Improving a minibinder against a phage protein

The target is a phage protein, possibly a single domain of it: MTSKDLLNSIISEIEKLGVELKTGDLVGAVAYISPKAGWGVWDNNRASIFDLCHEYIHAKYGDTTRCSDNDYNNPCEKRANKEATLFLWKIFEQHGATANDIARFIEVTGCPETLATIEILKSKIIDWSKKEIHTHVDDYLDQSEEEPEDWDLYRVMDACRIDYKWELLVENFIKEYYWNRFKNNKIG

The starting binder is a helical miniprotein of 92 residues: FEPLIREFIIYLKILKKISGGNRERFFELVKELLRRMANDDGDDDDVDEDEEREIEFLASRLVDYLMKGDEDKLRRFMRENEDALFRILFRR

Folding the sequences together gives this model.
């Protein structure tokens, strides 16, 4: 994974906002992106890839004018930090990165160490949890003697001991299971 | 519970590596991960005092066992505290 691949991906997303992005010197800032104005500038001598991506997230959500006071800035800053980290990390993963590559991710992107480490590991724990839930739902439905029209979301979740916060996820897993089985074989 | 223990141990070892083996830094990273898992619903990061005490207890013990390299005691500790770990990882 190269810095160039990462940079090209973020530039492509910025251009989708209707922004012509250029490099250049800025006074008092390292990056500026305005979809309203249709242009952006970043200082590639001072700004990290993370700094650019952070400003992209602000631009994507239109944060600048409405989140200027201290209370509103904090939530917008938290979202920008989290989403910039995970956006860049997803590109790393698409090129074969695992959790063992977090130190290299920090070095390449300039993402703050604690932010990168915590957000990435939290994301992987959540992904693992979704896999476990999927397996439990599949196993339950494999053994069920009920007809598909009698499958009840909350009965499945209770039997599998799945916290109700996963309600939408489990509903999708049940639909996916039905679709796969209905398309290929009679439900038996 | 064993797949959860295995996966979480892998991530704790990564935190240890990132800390450079410094116990205090490793401890702060483990606490932060547990806090973020326990209370990751947007802007509300209010963790009550009982939950903070629990996180500090868990983090301190996990760090101690990992610093010693005693994986058998680490796994036993995690099994003895599985209700708390499940609550943190799957809460809400």

The site is a largely helical surface where the target's hydrophobic Ile118, Leu121, Ile125 and Trp128 lie among the charged Glu113, Glu119, Lys122 and Lys124. In the starting model, the binder's first helix runs from target Trp128 to Glu113, its second covers Ile118, Lys122 and Ile125, and the end of its fourth reaches Trp128 and Ser129. All structures and binding effects here are computed, and would need experiments to confirm them.

Each round mutates the reference, meaning the best design so far, and is judged against it. Mutations are carried forward only when their variant becomes the new reference.

1. After P3Y and Y11W, both in the first helix, the predicted affinity for the target is far lower. In the reference, binder Pro3 rests on target Trp128, while Tyr11 lies against target Leu121, Lys124 and Ile125. The variant cannot be placed reliably on the target, so its contacts are unknown. The larger rings may not fit, but either mutation could be responsible. The starting design remains the reference.

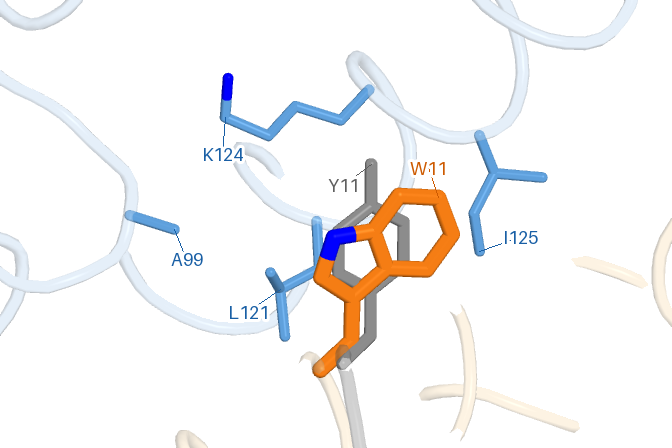
Y11W is shown with the old side chain in gray, the new one in orange, and target Ala99, Leu121, Lys124 and Ile125 in blue. Dashes in these pictures mark polar contacts in a single prediction; a bond that most other predictions lack is treated as absent in the text.

2. Following F1M and A38K, the binder is predicted to bind more strongly. Position 1, at the binder's tip, has no lasting contact before or after, and Lys38 in the second helix only grazes target Lys165, where alanine made no steady contact. Elsewhere, binder Tyr11, Leu33 and Phe90 gain packing on target Ala99, Leu121 and Glu132, respectively. The benefit may be indirect, as the mutated residues' own contacts do not explain it. Both mutations enter the reference.

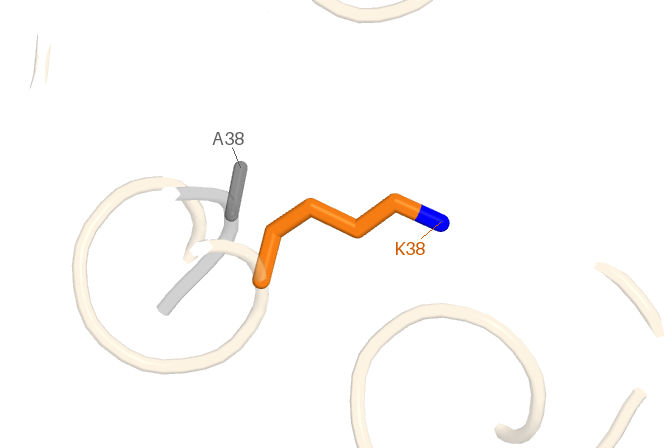
A38K is shown with no target residue near enough to draw.

3. The next change is P3W with L15N, and the modelled hold on the target is far looser. These first-helix positions previously touched target Trp128 and Leu121, respectively, and no dependable bound arrangement now emerges. A polar asparagine is probably a poor partner for target Leu121, though the bulky tryptophan could also be to blame. Neither is kept.

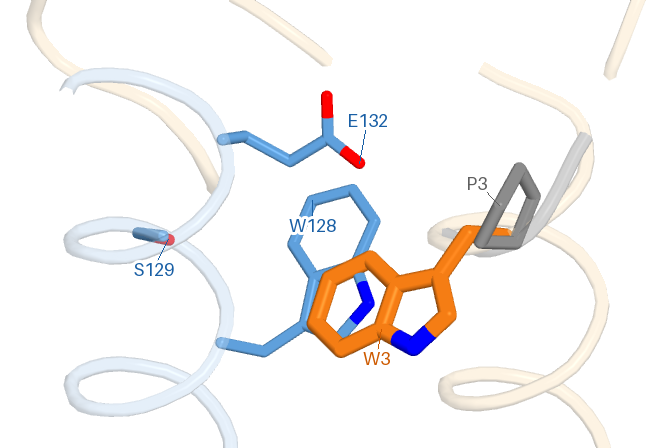
P3W is laid onto the earlier design's pose, beside target Trp128, Ser129 and Glu132.

4. If R25L is made in the second helix, binding is expected to be poorer. Binder Arg25 lightly touches target Glu113 in the reference, whereas leucine finds no steady partner. Farther away, binder Phe90 loses its contacts with target Asp163 and Trp166. Because this mutation stands alone, it suggests that a long, positive side chain near the target's glutamate is useful even when contact is light. Arg25 stays.

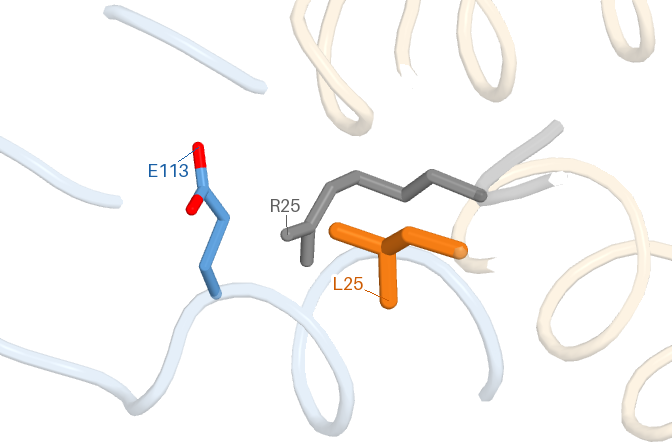
R25L is shown with target Glu113.

5. After L33V and I88V, the computed affinity is much lower. Binder Leu33, in the second helix, reaches target Leu121, Lys122 and Ile125; valine meets Ile118 instead, and the binder shifts. Position 88 in the fourth helix brushes target Lys165 either way. Valine is shorter than leucine and less favorable in helices, so position 33 is the likelier cause, although it is not tested alone. The reference is unchanged.

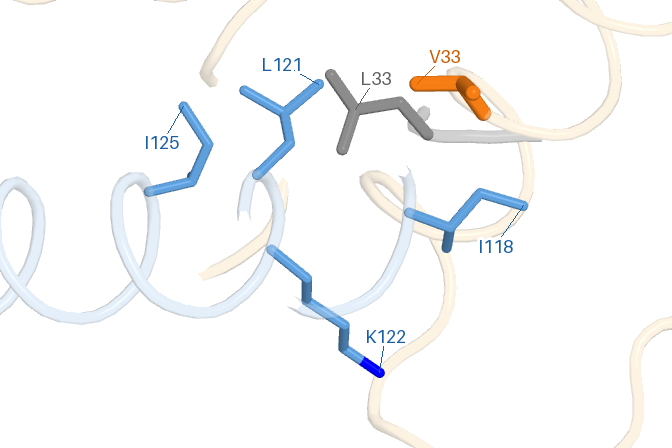
L33V is shown among target Ile118, Leu121, Lys122 and Ile125.

6. Following R36L and L89Q, the binder is predicted to bind more weakly. In the second helix, Arg36 packs against target Ile118 and forms a salt bridge with Glu119, while leucine only skims Ile118 and Lys122. In the fourth, Gln89 trades leucine's contact with target Ile125 for hydrogen bonds to Ser129 and Asp163 and packing on Ile133 and Trp166. The binder moves, and the new bonds apparently fail to repay what is lost. Both mutations are dropped.

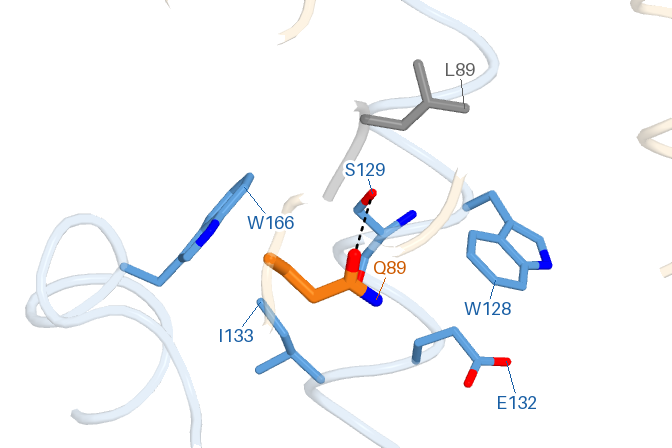
L89Q is shown near target Ser129, Ile133 and Trp166, with the old binder laid onto the new pose.

7. With K38I and D43T, the modelled hold is neither appreciably tighter nor looser. Binder Lys38 gives up its glancing contact with target Lys165. Loop residue 43 grazes target Asn73 and Lys78 as aspartate, and just Lys78 as threonine. Such marginal contacts seem to contribute little, and the reference stands.

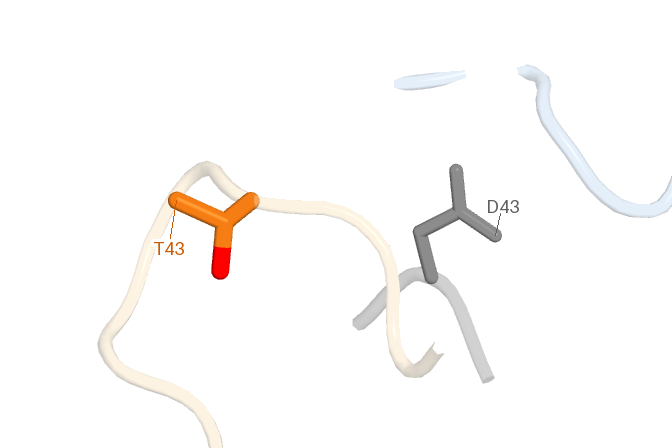
D43T is shown with the old binder laid onto the new pose and no target residue close enough to draw.

8. If L15S and L33E are made, binding is expected to be far poorer. Both binder leucines, from the first and second helices, meet target Leu121, and Leu33 also lies against Lys122 and Ile125. The variant has no trustworthy docked structure. A small polar group and a carboxylate are plausibly poor covers for this hydrophobic patch, since burying them costs favorable contact with water. The leucines stay.

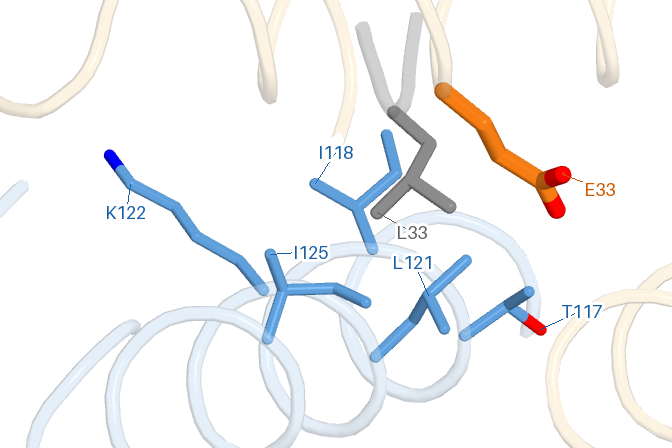
L33E is shown with target Thr117, Ile118, Leu121, Lys122 and Ile125.

9. After F8V and D40K, the predicted affinity is lower. Binder Phe8, in the first helix, leans on target Ile125, and loop residue Asp40 just reaches target Lys122. Neither replacement keeps a steady contact. Lost aromatic packing or a positive charge placed near the target's lysine could each account for the decline. Neither mutation is retained.

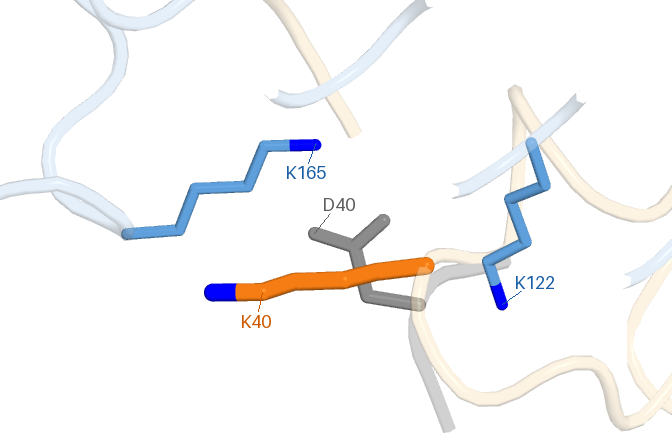
D40K is shown with target Lys122 and Lys165.

10. Following F90M in the fourth helix, the binder is predicted to bind more strongly. Phenylalanine lies against target Ser129, Glu132, Ile133 and Trp166, with a backbone hydrogen bond to Asp163. Methionine keeps the Ile133 contact and bonds through its backbone to Trp166. The backbones of binder Leu4 and Leu89 also gain hydrogen bonds to target Glu132 and Ser129, respectively. A flexible side chain may let this end settle better than a rigid ring does. F90M joins the reference.

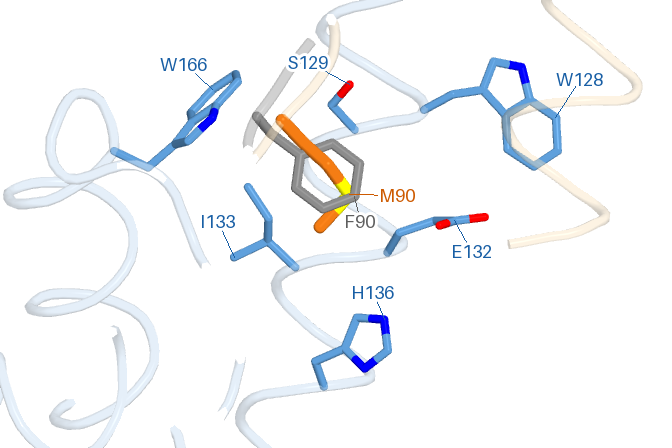
F90M is shown near target Ser129, Glu132, Ile133 and Trp166.

11. The change is now E32D with R91K, and the computed hold is much looser. Binder residue 32, in the second helix, still touches target Ile118. In the tail, Lys91 packs against target Arg161, where arginine brushed Asp163. The binder shifts, separating its Glu7 from target Trp128 and its Tyr11 from Ile125. Preserving charge evidently need not preserve the fit, though the local contacts do not show why. The pair is discarded.

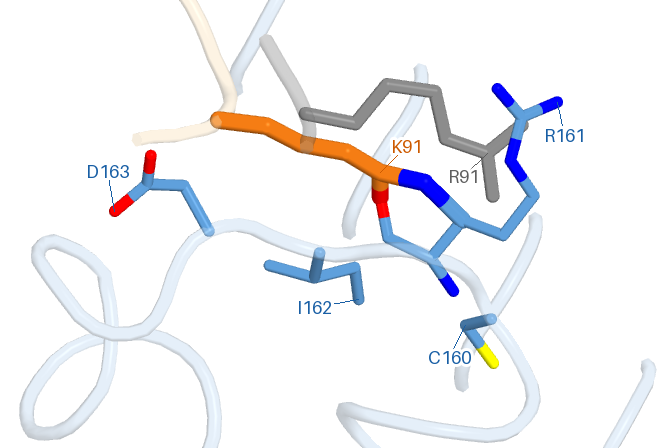
R91K is shown with target Cys160, Arg161, Ile162 and Asp163.

12. If L33V is made with R91E, binding is expected to be much poorer. Binder Glu91 gains a salt bridge to target Arg161, but Val33 again leaves target Leu121, Lys122 and Ile125 for Ile118, and the binder is displaced. The echo of round 5 strengthens the case for leucine at 33, although losing Arg91 may also matter. The reference stays as it is.

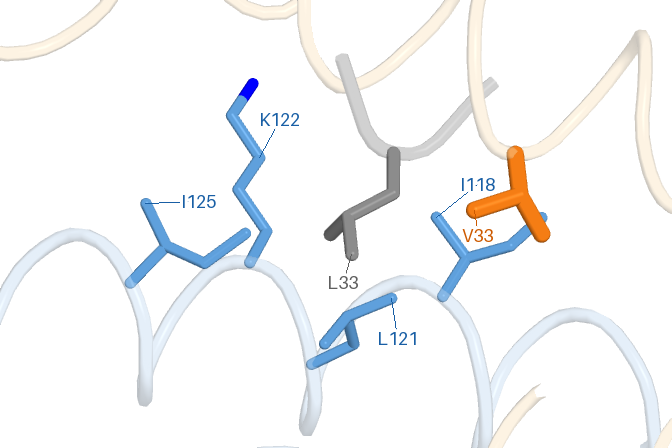
L33V is shown beside target Ile118, Leu121, Lys122 and Ile125.

13. After Y11S and R61K, the predicted affinity is about the same. Serine keeps binder Tyr11's contacts with target Leu121 and Ile125, but loses Ala99, Lys124 and a hydrogen bond to Trp128. Binder residue 61, in the third helix, has no steady contact in either form. New packing, such as binder Ile14 on target Leu121, may compensate, so a well-connected residue need not be indispensable. Neither mutation is adopted.

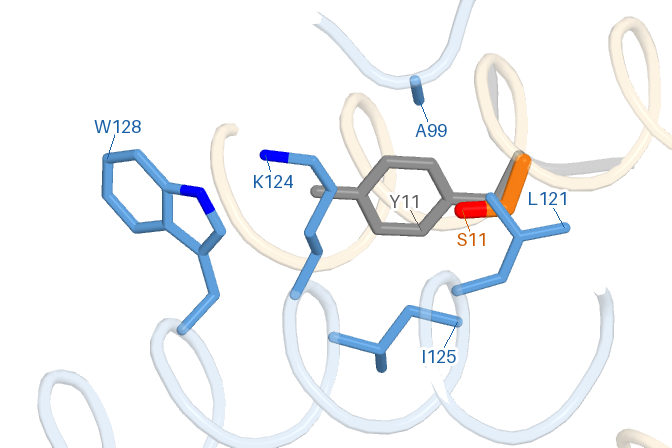
Y11S is shown with target Ala99, Leu121, Lys124, Ile125 and Trp128.

14. Following M37W and R91Y, the binder is modelled to bind far more weakly. In the second helix, Met37 touches target Lys122 and Ile125, while tryptophan keeps only Ile125. Binder Tyr91 gains a hydrogen bond to target His136 and packing on Arg161, yet binder Pro3 comes away from target Trp128. Excess bulk at 37 or the loss of Arg91 could be the cause. Both mutations are set aside.

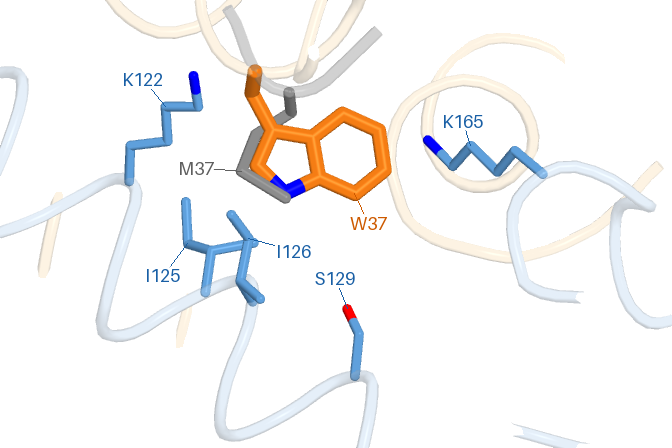
M37W is shown with target Lys122, Ile125, Ile126, Ser129 and Lys165.

15. With K38M and L89V, the predicted hold is essentially unchanged. Binder residue 38 has no steady partner before or after. Leu89 touches target Ile125 and hydrogen-bonds to Ser129, whereas valine lies against Ser129 and Ile133 and forms a backbone bond with Asp163. The exchange appears roughly even, and the reference is retained.

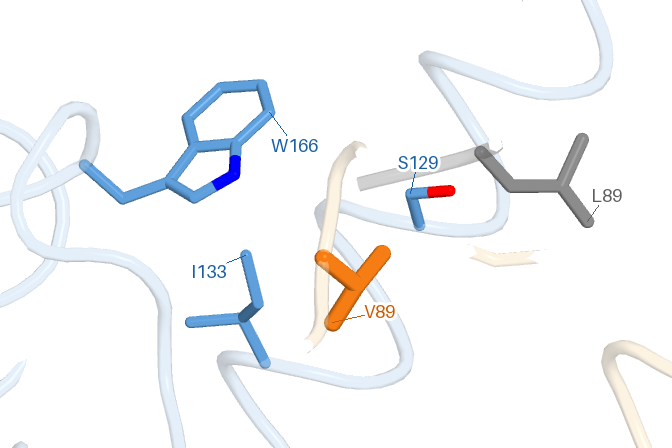
L89V is shown near target Ser129, Ile133 and Trp166, with the old binder laid onto the new pose.

16. If L15F and I18V are made in the first helix, binding is expected to be far poorer. Binder residue 15 moves from target Leu121 to Thr117 and Ile118. Residue 18 keeps target Glu113 but loses Ile102 and Thr117, and the binder changes position. Both replacements are hydrophobic, which suggests that size and shape matter here too. Neither goes forward.

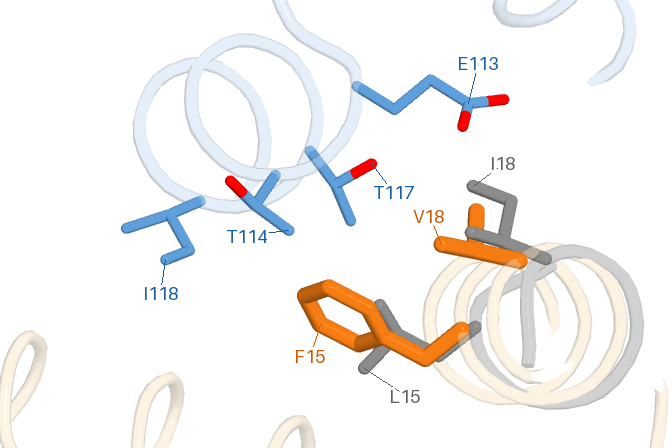
L15F and I18V are shown near target Glu113, Thr114, Thr117 and Ile118, with the old binder laid onto the new pose.

17. After F86R and R92N, the computed affinity is higher. Binder Phe86, in the fourth helix, scarcely meets target Glu132, whereas arginine forms a salt bridge with it. At the binder's end, Asn92 gives up arginine's faint contacts with target Arg161 and Asp163. The new charge pair is a plausible source of the gain, but the mutations are not tested separately. Both enter the reference.

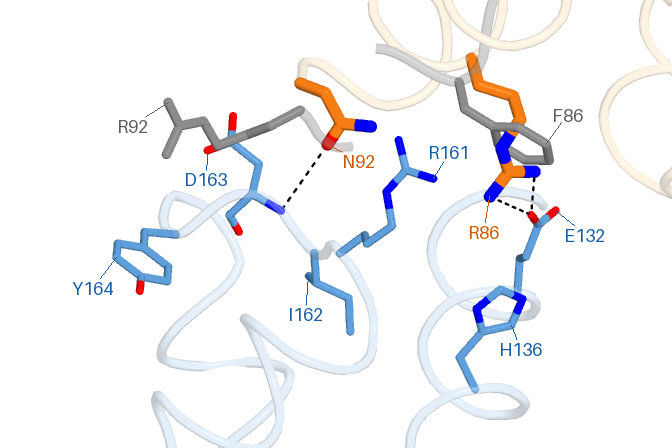
F86R and R92N are shown near target Glu132, His136, Arg161 and Asp163.

18. Following Y11D and L89W, the binder is predicted to bind more weakly. Binder Asp11 keeps target Leu121 and Ile125 and forms a salt bridge with Lys124, but loses Ala99 and the bond to Trp128. Binder Trp89 still touches target Ile125 but loses the backbone bond to Ser129. A charge beside hydrophobic residues, or the bulk of tryptophan, may outweigh the new bridge. Neither is kept.

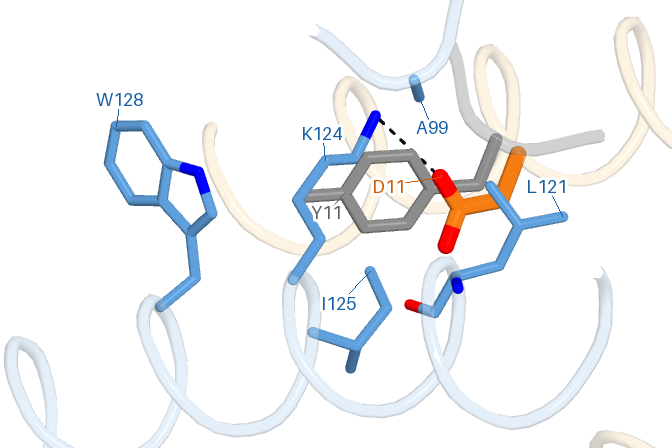
Y11D is shown with target Ala99, Leu121, Lys124, Ile125 and Trp128.

The best design overall comes from round 17 and carries F1M, A38K, F86R, F90M and R92N. Its interface is modelled with confidence, and it is predicted to bind far better than the starting design.

Its sequence is: MEPLIREFIIYLKILKKISGGNRERFFELVKELLRRMKNDDGDDDDVDEDEEREIEFLASRLVDYLMKGDEDKLRRFMRENEDALRRILMRN

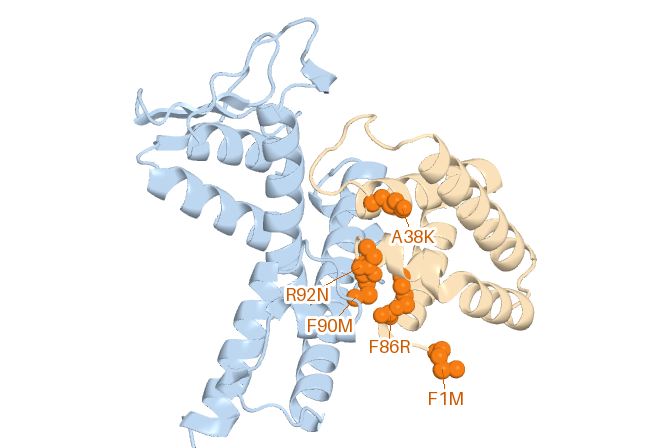
The final complex is shown with the target in pale blue, the binder in pale orange, and side chains that differ from the start as orange spheres.

For this target, the predictions favor a closely fitted hydrophobic cover over Leu121 and Ile125, supplied by binder Phe8, Leu15, Leu33 and Met37. Binder Pro3 flanks it on target Trp128, as does Ile18 on target Ile102 and Thr117. The evidence comes from paired mutations, but every variant that replaces Pro3, Leu15 or Leu33 fares far worse. Binder positions 11 and 89 seem more forgiving, accepting serine and valine, respectively, in the pairs tried.

Around that core, the predictions favor binder arginines facing target glutamates: Arg25 with Glu113, Arg36 with Glu119 and Arg86 with Glu132. They prefer flexible methionine to phenylalanine at binder position 90, against target Ile133. Binder Arg91 also seems worth keeping, since every pair that replaces it does far worse, although its contacts give no clear reason. The models argue against polar residues in place of the core leucines, against shortening or enlarging the core side chains, and against trading established packing for a new hydrogen bond or salt bridge.